Interviewer: What surface of the target does this nanobody cover?

Designer: A patch of helices and loops on Rpo4, a subunit of DNA-directed RNA polymerase, where glutamates lie among aromatic and aliphatic side chains. All structures and binding outcomes here are computed, and none has been measured.

Interviewer: Numbering runs sequentially along each chain. The target is: MSGRKIDERPVSIPEVKDIMDNIKEQLEKIDAEEGMSHFQEITFSFVNKFVKMEARIAKKIIKFLMEKYTIEELYAINIVNINPQSVPEMRSILEKSFTGKAFSDQQLEIILEELEDIKTA

The starting binder is: EVQLVESGGRLVRTGGSLRLSCAASGFTSSIETMGWFRQAPGKEREVVAAINWNSGSTWHADFVKGRFTISRDNAKNTVYLQMNSLKPEDTAVYYCAASGYDRGSGRTIKEYWGQGTQVTVSS

Modelled complex:
């Protein structure tokens, strides 16, 4: 990404958690009295409640889906946010994806297994 | 706005080879993925192959069984579909398509389609 092109990119909920954890740590190193504001604390609590996996794992899954299956980034992000456990859930998430809508039920089961392998490795 | 122009469709014999081209023009920086779809008479349109515009990662549908290869020419904003070992069931109109973000609306995936090129495989 060039320095002249400033794009808003979607980020997954696990990545938001990782960003917020780092901000909290940096603020505490600089000045303990200026830690997170009340608004930041409410946002942080919300993200922690809904995160489904570690940011590291989420990034691996997003990269895997985009590279092996050429699934569009938005749908790969939706997969890590929702953490689908079944073929119907996967099909719902991928319904508008170019490549994703072509997957058979068997292929979706294989993808679900591959995602579980990444989560447990 | 993105414009896609396909070329290369023609009549070929069973077992023959053919290369389709799709030139992309306009606001191509919004493109994330390009692909080839096909539609035979009386059938639904189906994806054949796709390529990530930036990384070059590729995907091919199982029914092409290593016979078709999608590729990209970085210098020409063009994607290709190399079709080998053609069969009569490959007869279809082949469409080039692109998908990407619409920065104006923020989060919407936009789809762009070419007008199609006819491939006919004869015995």
């Amino acid at each position: 990404m060039s320095g002249r092109k400033i794009d808003e990119r979607p980020v997954s909920i696990p990545e938001v958690k990782d960003i917020m954890d780092n901000i909290k740590e940096q603020l505490e190193k600089i000045d303990a009295e200026e830690g997170m504001s009340h608004f930041q604390e409410i946002t942080f609590s919300f993200v922690n409640k809904f995160v489904k996996m570690e940011a590291r794992i989420a990034k691996k899954i997003i990269k895997f889906l985009m590279e092996k299956y050429t699934i569009e980034e938005l749908y790969a992000i939706n997969i890590v946010n929702i953490n689908p456990q079944s073929v119907p859930e996967m099909r719902s998430i991928l319904e508008k994806s170019f490549t994703g809508k072509a997957f058979s039920d068997q292929q979706l089961e294989i993808i679900l297994e591959e995602l579980e392998d990444i989560k447990t490795a | 706005e993105v414009q896609l122009v396909e070329s290369g469709g023609r009549l070929v014999r069973t077992g023959g080879s053919l290369r389709l081209s799709c030139a992309a023009s306009g606001f191509t920086s919004s493109i994330e993925t390009m692909g080839w779809f096909r539609q035979a008479p009386g059938k639904e349109r189906e994806v054949v192959a796709a390529i990530n515009w930036n990384s070059g990662s590729t995907w091919h549908a199982d029914f092409v069984k290593g016979r078709f290869t999608i590729s990209r020419d970085n210098a020409k904003n063009t994607v290709y579909l190399q079709m080998n070992s053609l069969k009569p069931e490959d007869t279809a109109v082949y469409y080039c398509a692109a998908s990407g973000y619409d920065r104006g609306s923020g989060r919407t995936i936009k789809e762009y389609w070419g007008q199609g090129t006819q491939v006919t495989v004869s015995s």

In CDR1, Glu32 touches target Glu72 and Glu73 and hydrogen-bonds to the latter's backbone. Does E32Q favour or disfavour complex formation?

Designer: It favours it, by prediction, and becomes the running best. Gln32 rests against target Glu73, which gains a hydrogen bond from binder Tyr101. The neutral amide probably relieves repulsion while preserving the side chain's shape.

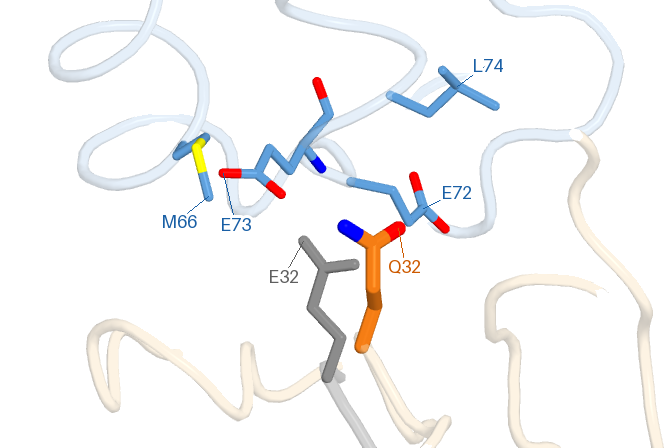
E32Q near target Glu72 and Glu73, with the old side chain gray, the new one orange and target residues blue. Only one of the repeated predictions is pictured each time, with dashes for its possible hydrogen bonds; only those that persist from model to model count as bonds in the text.

Interviewer: CDR1's Thr33 grazes target Thr70, Glu72 and Phe98, and CDR3's Ala98 grazes that phenylalanine too. Would T33N with A98G strengthen binding?

Designer: Yes, predicted binding strengthens, and both carry forward. Asn33 hydrogen-bonds to target Thr70's backbone. Binder Asn52 and Ser99 gain bonds to the target's Met66 backbone and Glu72 respectively, though binder Trp59 leaves target Ala102. The loops may settle more closely, but neither swap is isolated.

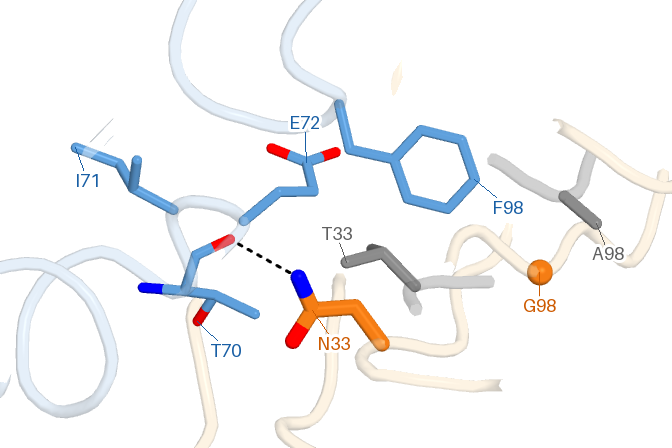
T33N and A98G near target Thr70, Glu72 and Phe98.

Interviewer: The next step combines N33V, S99A, Y101R and I109V. Binder Asn33 and Ser99 make those new bonds. In CDR3, Tyr101 contacts target Pro10, Glu73 and Leu74, and Ile109 contacts target Glu72, Leu74 and Tyr75. Should I expect better or worse binding if I order it?

Designer: Far worse in the prediction, so the running best stays. No reliable bound arrangement emerges. Lost hydrogen bonds and packing could both contribute.

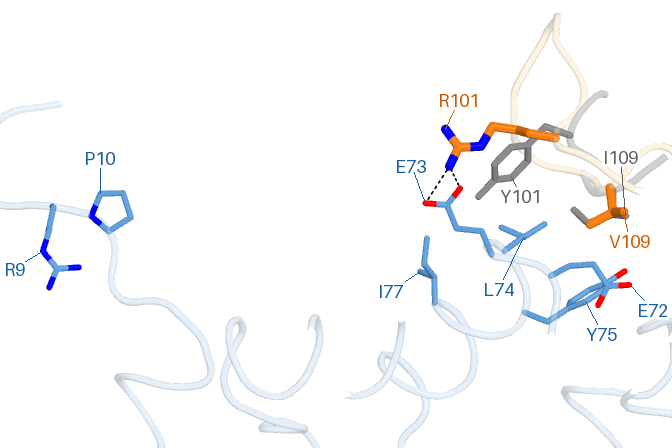
Y101R and I109V near target Pro10, Glu73, Leu74 and Tyr75.

Interviewer: Besides its ring contacts, binder Tyr101 hydrogen-bonds to target Glu73 and the Leu74 backbone. Is the complex favoured by Y101N alone?

Designer: It is predicted to be disfavoured. Asn101 only brushes target Pro10, Glu73 and Leu74, and binder Glu111 loses target Phe98. Asparagine seems too short to span this site.

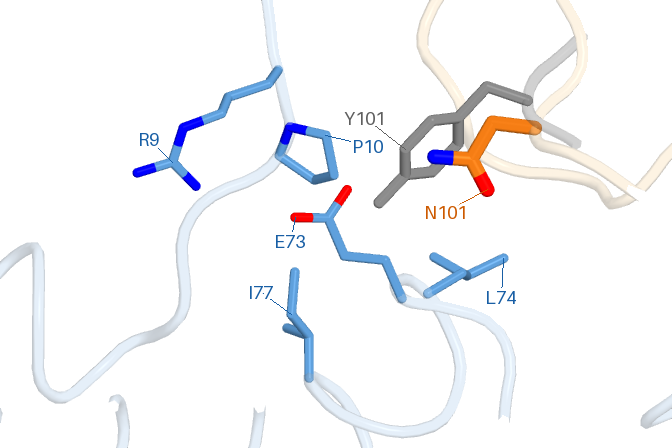
Y101N near target Pro10, Glu73 and Leu74.

Interviewer: If Y101I replaced that same tyrosine, would binding get stronger?

Designer: No, modelled binding weakens sharply, with no dependable placement on the target. Hydrophobicity alone apparently cannot replace the ring's reach and the hydrogen bonds. Tyrosine stays.

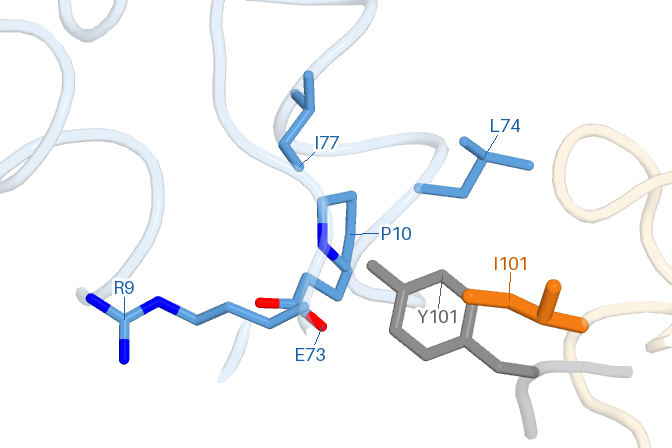
Y101I near target Pro10, Glu73 and Leu74.

Interviewer: Now N33V, I51M, T58P and Y101T. Binder Asn33 and Tyr101 hold the contacts described. In CDR2, Ile51 skims target Thr70 and Thr58 has no steady partner. Better or worse than the running best?

Designer: Better, as computed, and all four carry forward. Val33 nestles against target Thr70 and Glu72, Met51 and Pro58 hardly reach Thr70, and Thr101 keeps only target Pro10. Binder Val47 gains target Phe98, and binder Trp59 regains target Ala102. That packing may outweigh the tyrosine's lost contacts, but no single swap can take credit.

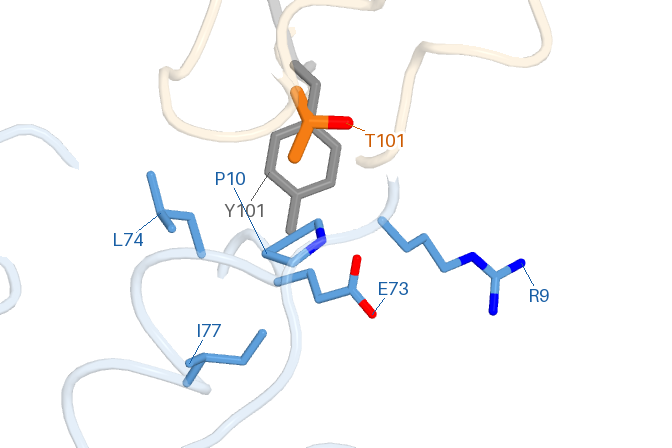
Y101T near target Pro10, Glu73 and Leu74.

Interviewer: Trp59 in CDR2 lies across target Tyr69, Thr99, Ala102 and Phe103. Does W59L favour or disfavour the complex?

Designer: The prediction strongly disfavours it and gives no trustworthy bound structure. Leucine probably covers too little of this broad, largely nonpolar patch, so tryptophan stays.

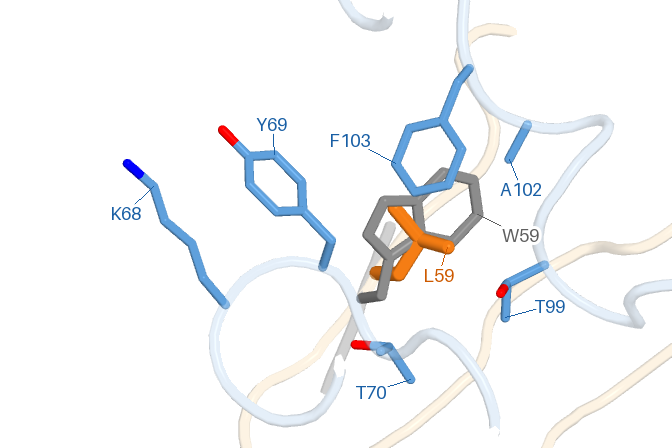
W59L near target Tyr69, Thr99, Ala102 and Phe103.

Interviewer: Binder Thr101 touches target Pro10. Would T101Y make binding stronger?

Designer: Yes, it is predicted to, making this the running best. Tyr101 again contacts target Pro10, Glu73 and Leu74, with both hydrogen bonds restored. Tyrosine thus outranks threonine here, suggesting that the earlier gain comes from somewhere among N33V, I51M and T58P.

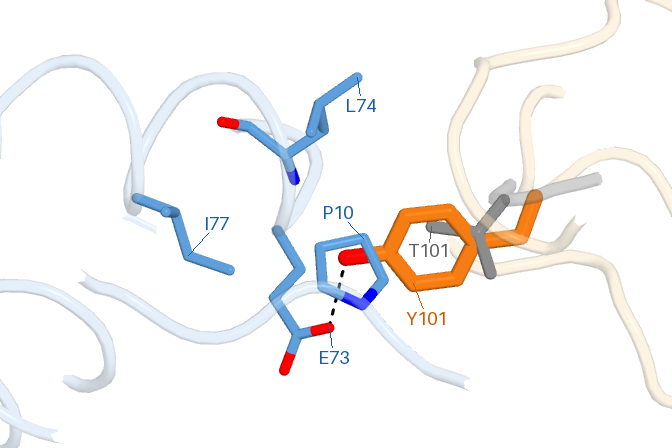
T101Y near target Pro10, Glu73 and Leu74.

Interviewer: Consider S55Y, S99E, I109W and E111W. CDR2's Ser55 hydrogen-bonds to target Glu67. In CDR3, Ser99 bonds to target Glu72, Ile109 meets target Leu74 and Tyr75, and Glu111 meets target Phe98. Is this a better or worse binder to order?

Designer: Much worse by prediction, with no convincing complex, so none is kept. Glu99 may repel target Glu72, and three large rings may crowd the interface, but their effects cannot be separated.

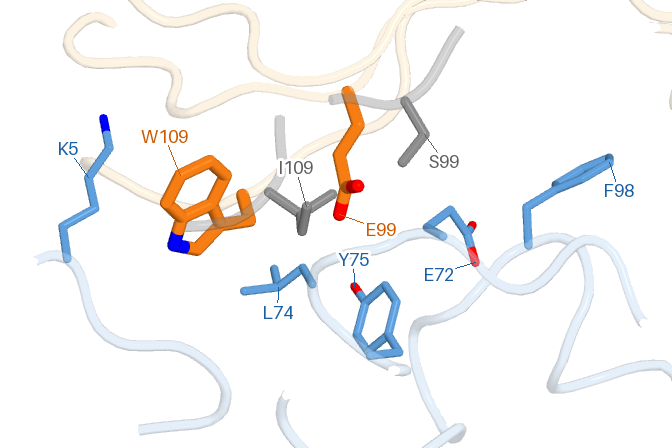
S99E and I109W near target Glu72, Leu74, Tyr75 and Phe98.

Interviewer: S55E alone replaces the serine bonded to target Glu67. Is complex formation favoured?

Designer: It is heavily disfavoured in the model, so serine stays. The binder sits differently, with Glu55 against target Gln107. Repulsion from target Glu67 plausibly destabilises the previous arrangement.

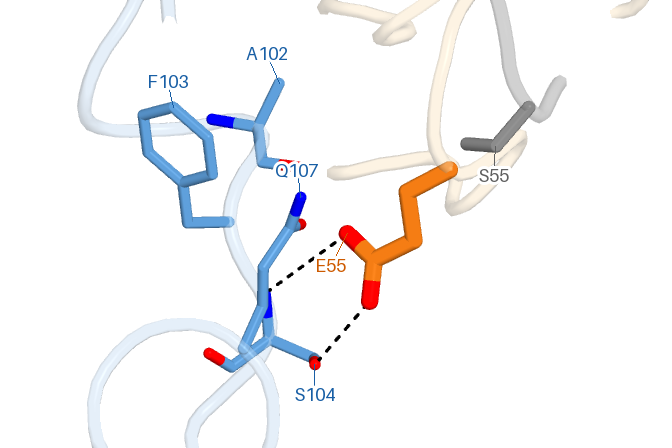
S55E near target Phe103 and Gln107, with the old binder laid onto the new pose.

Interviewer: Next come S55R, A97Y, S99K and S105Y. Binder Ser55 and Ser99 bond to their target glutamates, while CDR3's Ala97 touches target Phe98 and its Ser105 grazes target Glu8. Would binding strengthen?

Designer: No, computed binding falls steeply, and the running best stands. There is no credible placement to inspect. Positive charges might seem suited to glutamates, but these swaps all enlarge small residues, so crowding is possible.

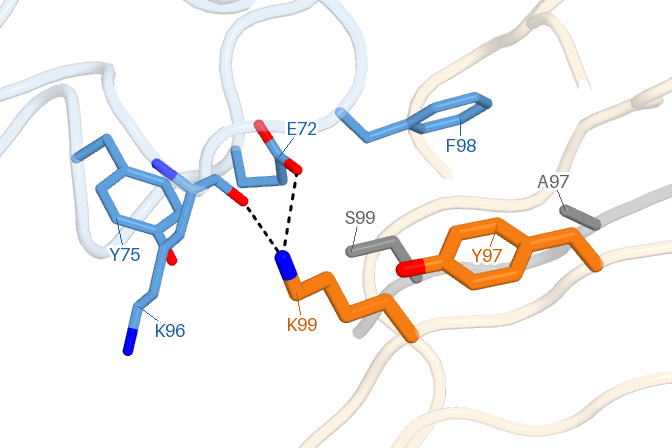
S99K and A97Y near target Glu72, Tyr75 and Phe98.

Interviewer: What about M51F, S55R, I109N and E111Q? Binder Met51 skims target Thr70, Ser55 bonds to target Glu67, Ile109 meets target Leu74 and Tyr75, and Glu111 meets target Phe98. Better or worse?

Designer: Worse; predicted binding drops, and none carries forward. Arg55 lies against target Met66 and Glu67 without serine's hydrogen bond, and binder Asn52 loses its bond too. Phe51 and Asn109 keep the same neighbours, while Gln111 adds a bond to target Lys96's backbone. The lost CDR2 bonds, or a polar amide against nonpolar neighbours, may be responsible.

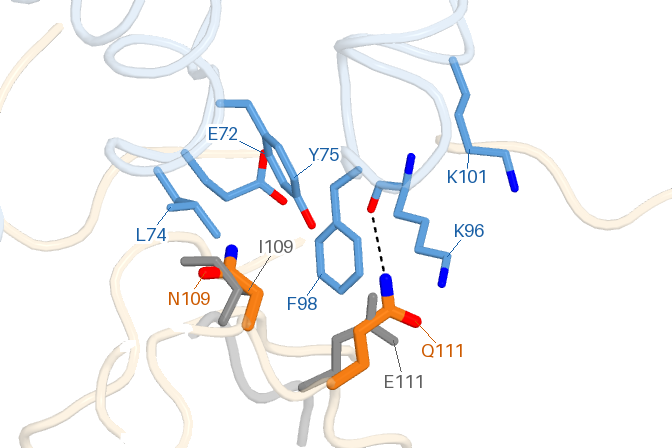
I109N and E111Q near target Leu74, Tyr75, Lys96 and Phe98.

Interviewer: Take V33N, S55H, W59M and G98N. Binder Val33 now touches target Thr70, Glu72 and Phe98, Ser55 bonds to target Glu67, Trp59 covers its patch, and Gly98 grazes target Phe98. Is the complex favoured or disfavoured?

Designer: Strongly disfavoured, by prediction, with no well-defined binding position, so the set is dropped. Losing tryptophan is a reasonable suspect given W59L, though the other swaps may contribute.

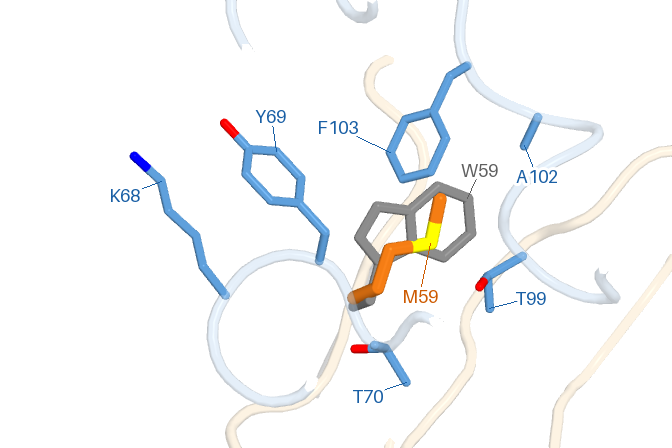
W59M near target Tyr69, Thr99, Ala102 and Phe103.

Interviewer: If V33E alone replaced that valine, would binding get stronger?

Designer: No, it is expected to weaken greatly, so valine stays. Glu33 hydrogen-bonds to target Glu72's backbone but brings two negative charges together. Binder Ser99 loses that glutamate, and binder positions 33 and 113 lose target Phe98. Repulsion and lost packing probably outweigh the new bond.

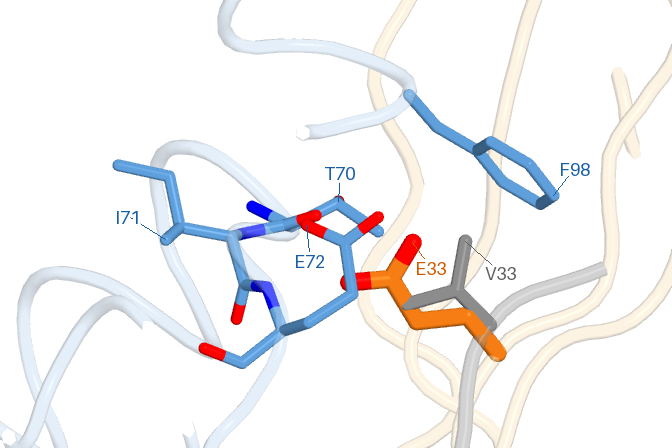
V33E near target Thr70, Glu72 and Phe98.

Interviewer: Ser57 in CDR2 also hydrogen-bonds to target Glu67. Does S57Y bind better or worse than the running best?

Designer: Neither; predicted binding is about the same, and serine stays. Tyr57 leans against target Glu67, perhaps trading the hydrogen bond for comparable packing.

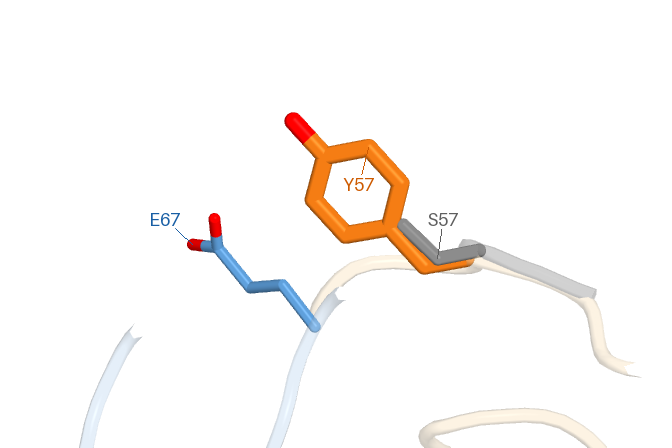
S57Y near target Glu67.

Interviewer: Consider S55A, G98A, R107S and I109V. Binder Ser55, Gly98 and Ile109 have the same partners as before. CDR3's Arg107 forms a salt bridge with target Glu8, close to the target's positive Lys5. Is complex formation favoured?

Designer: It is disfavoured in the prediction, and the running best stands. Ala55 loses the hydrogen bond, Ser107 exchanges the salt bridge for a backbone bond to target Ser2, and Ala98 and Val109 keep the same neighbours. Binder Trp59 and Trp113 lose aromatic partners. Several losses probably add up.

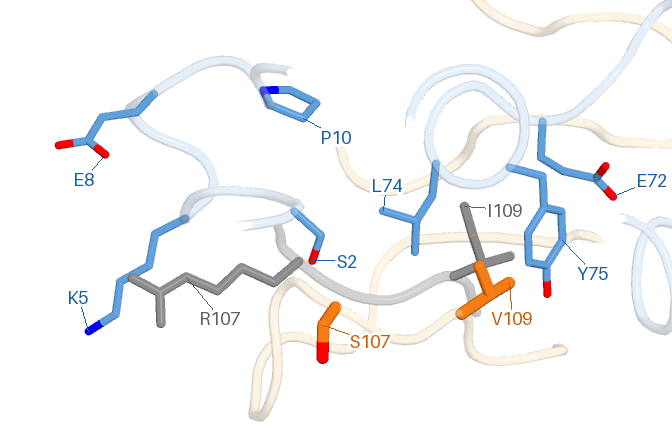
I109V and R107S near target Ser2, Glu8, Leu74 and Tyr75.

Interviewer: Which design ranks best overall?

Designer: The one reached with T101Y, which differs from the start by E32Q, T33V, I51M, T58P and A98G. Its predicted binding is far better than the start's, with moderate confidence in the interface. Its sequence is: EVQLVESGGRLVRTGGSLRLSCAASGFTSSIQVMGWFRQAPGKEREVVAAMNWNSGSPWHADFVKGRFTISRDNAKNTVYLQMNSLKPEDTAVYYCAGSGYDRGSGRTIKEYWGQGTQVTVSS

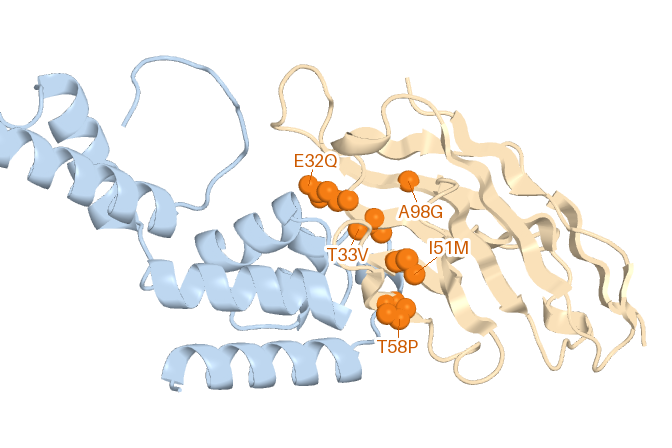
The final complex, with the target pale blue, the binder pale orange and side chains that differ from the start as orange spheres.

Interviewer: What does this target want from a binder?

Designer: The predictions favour two aromatic anchors: Trp59 across target Tyr69, Thr99, Ala102 and Phe103, and Tyr101 against target Pro10, Glu73 and Leu74. Binder Val33, Phe37, Ala97 and Trp113 help surround target Phe98, while Ile109 covers target Leu74 and Tyr75.

Beside the target's glutamates, they favour neutral hydrogen-bonding residues: Gln32 by target Glu73, Ser55 by Glu67 and Ser99 by Glu72. Binder Arg107 adds a salt bridge, and position 57 accepts serine or tyrosine. The preferences at binder positions 97, 99, 107 and 109 are less certain, since those change only in groups.

The predictions argue against acids at binder positions 32, 33 and 55, against enlarging several interface residues at once, and against shrinking either aromatic anchor.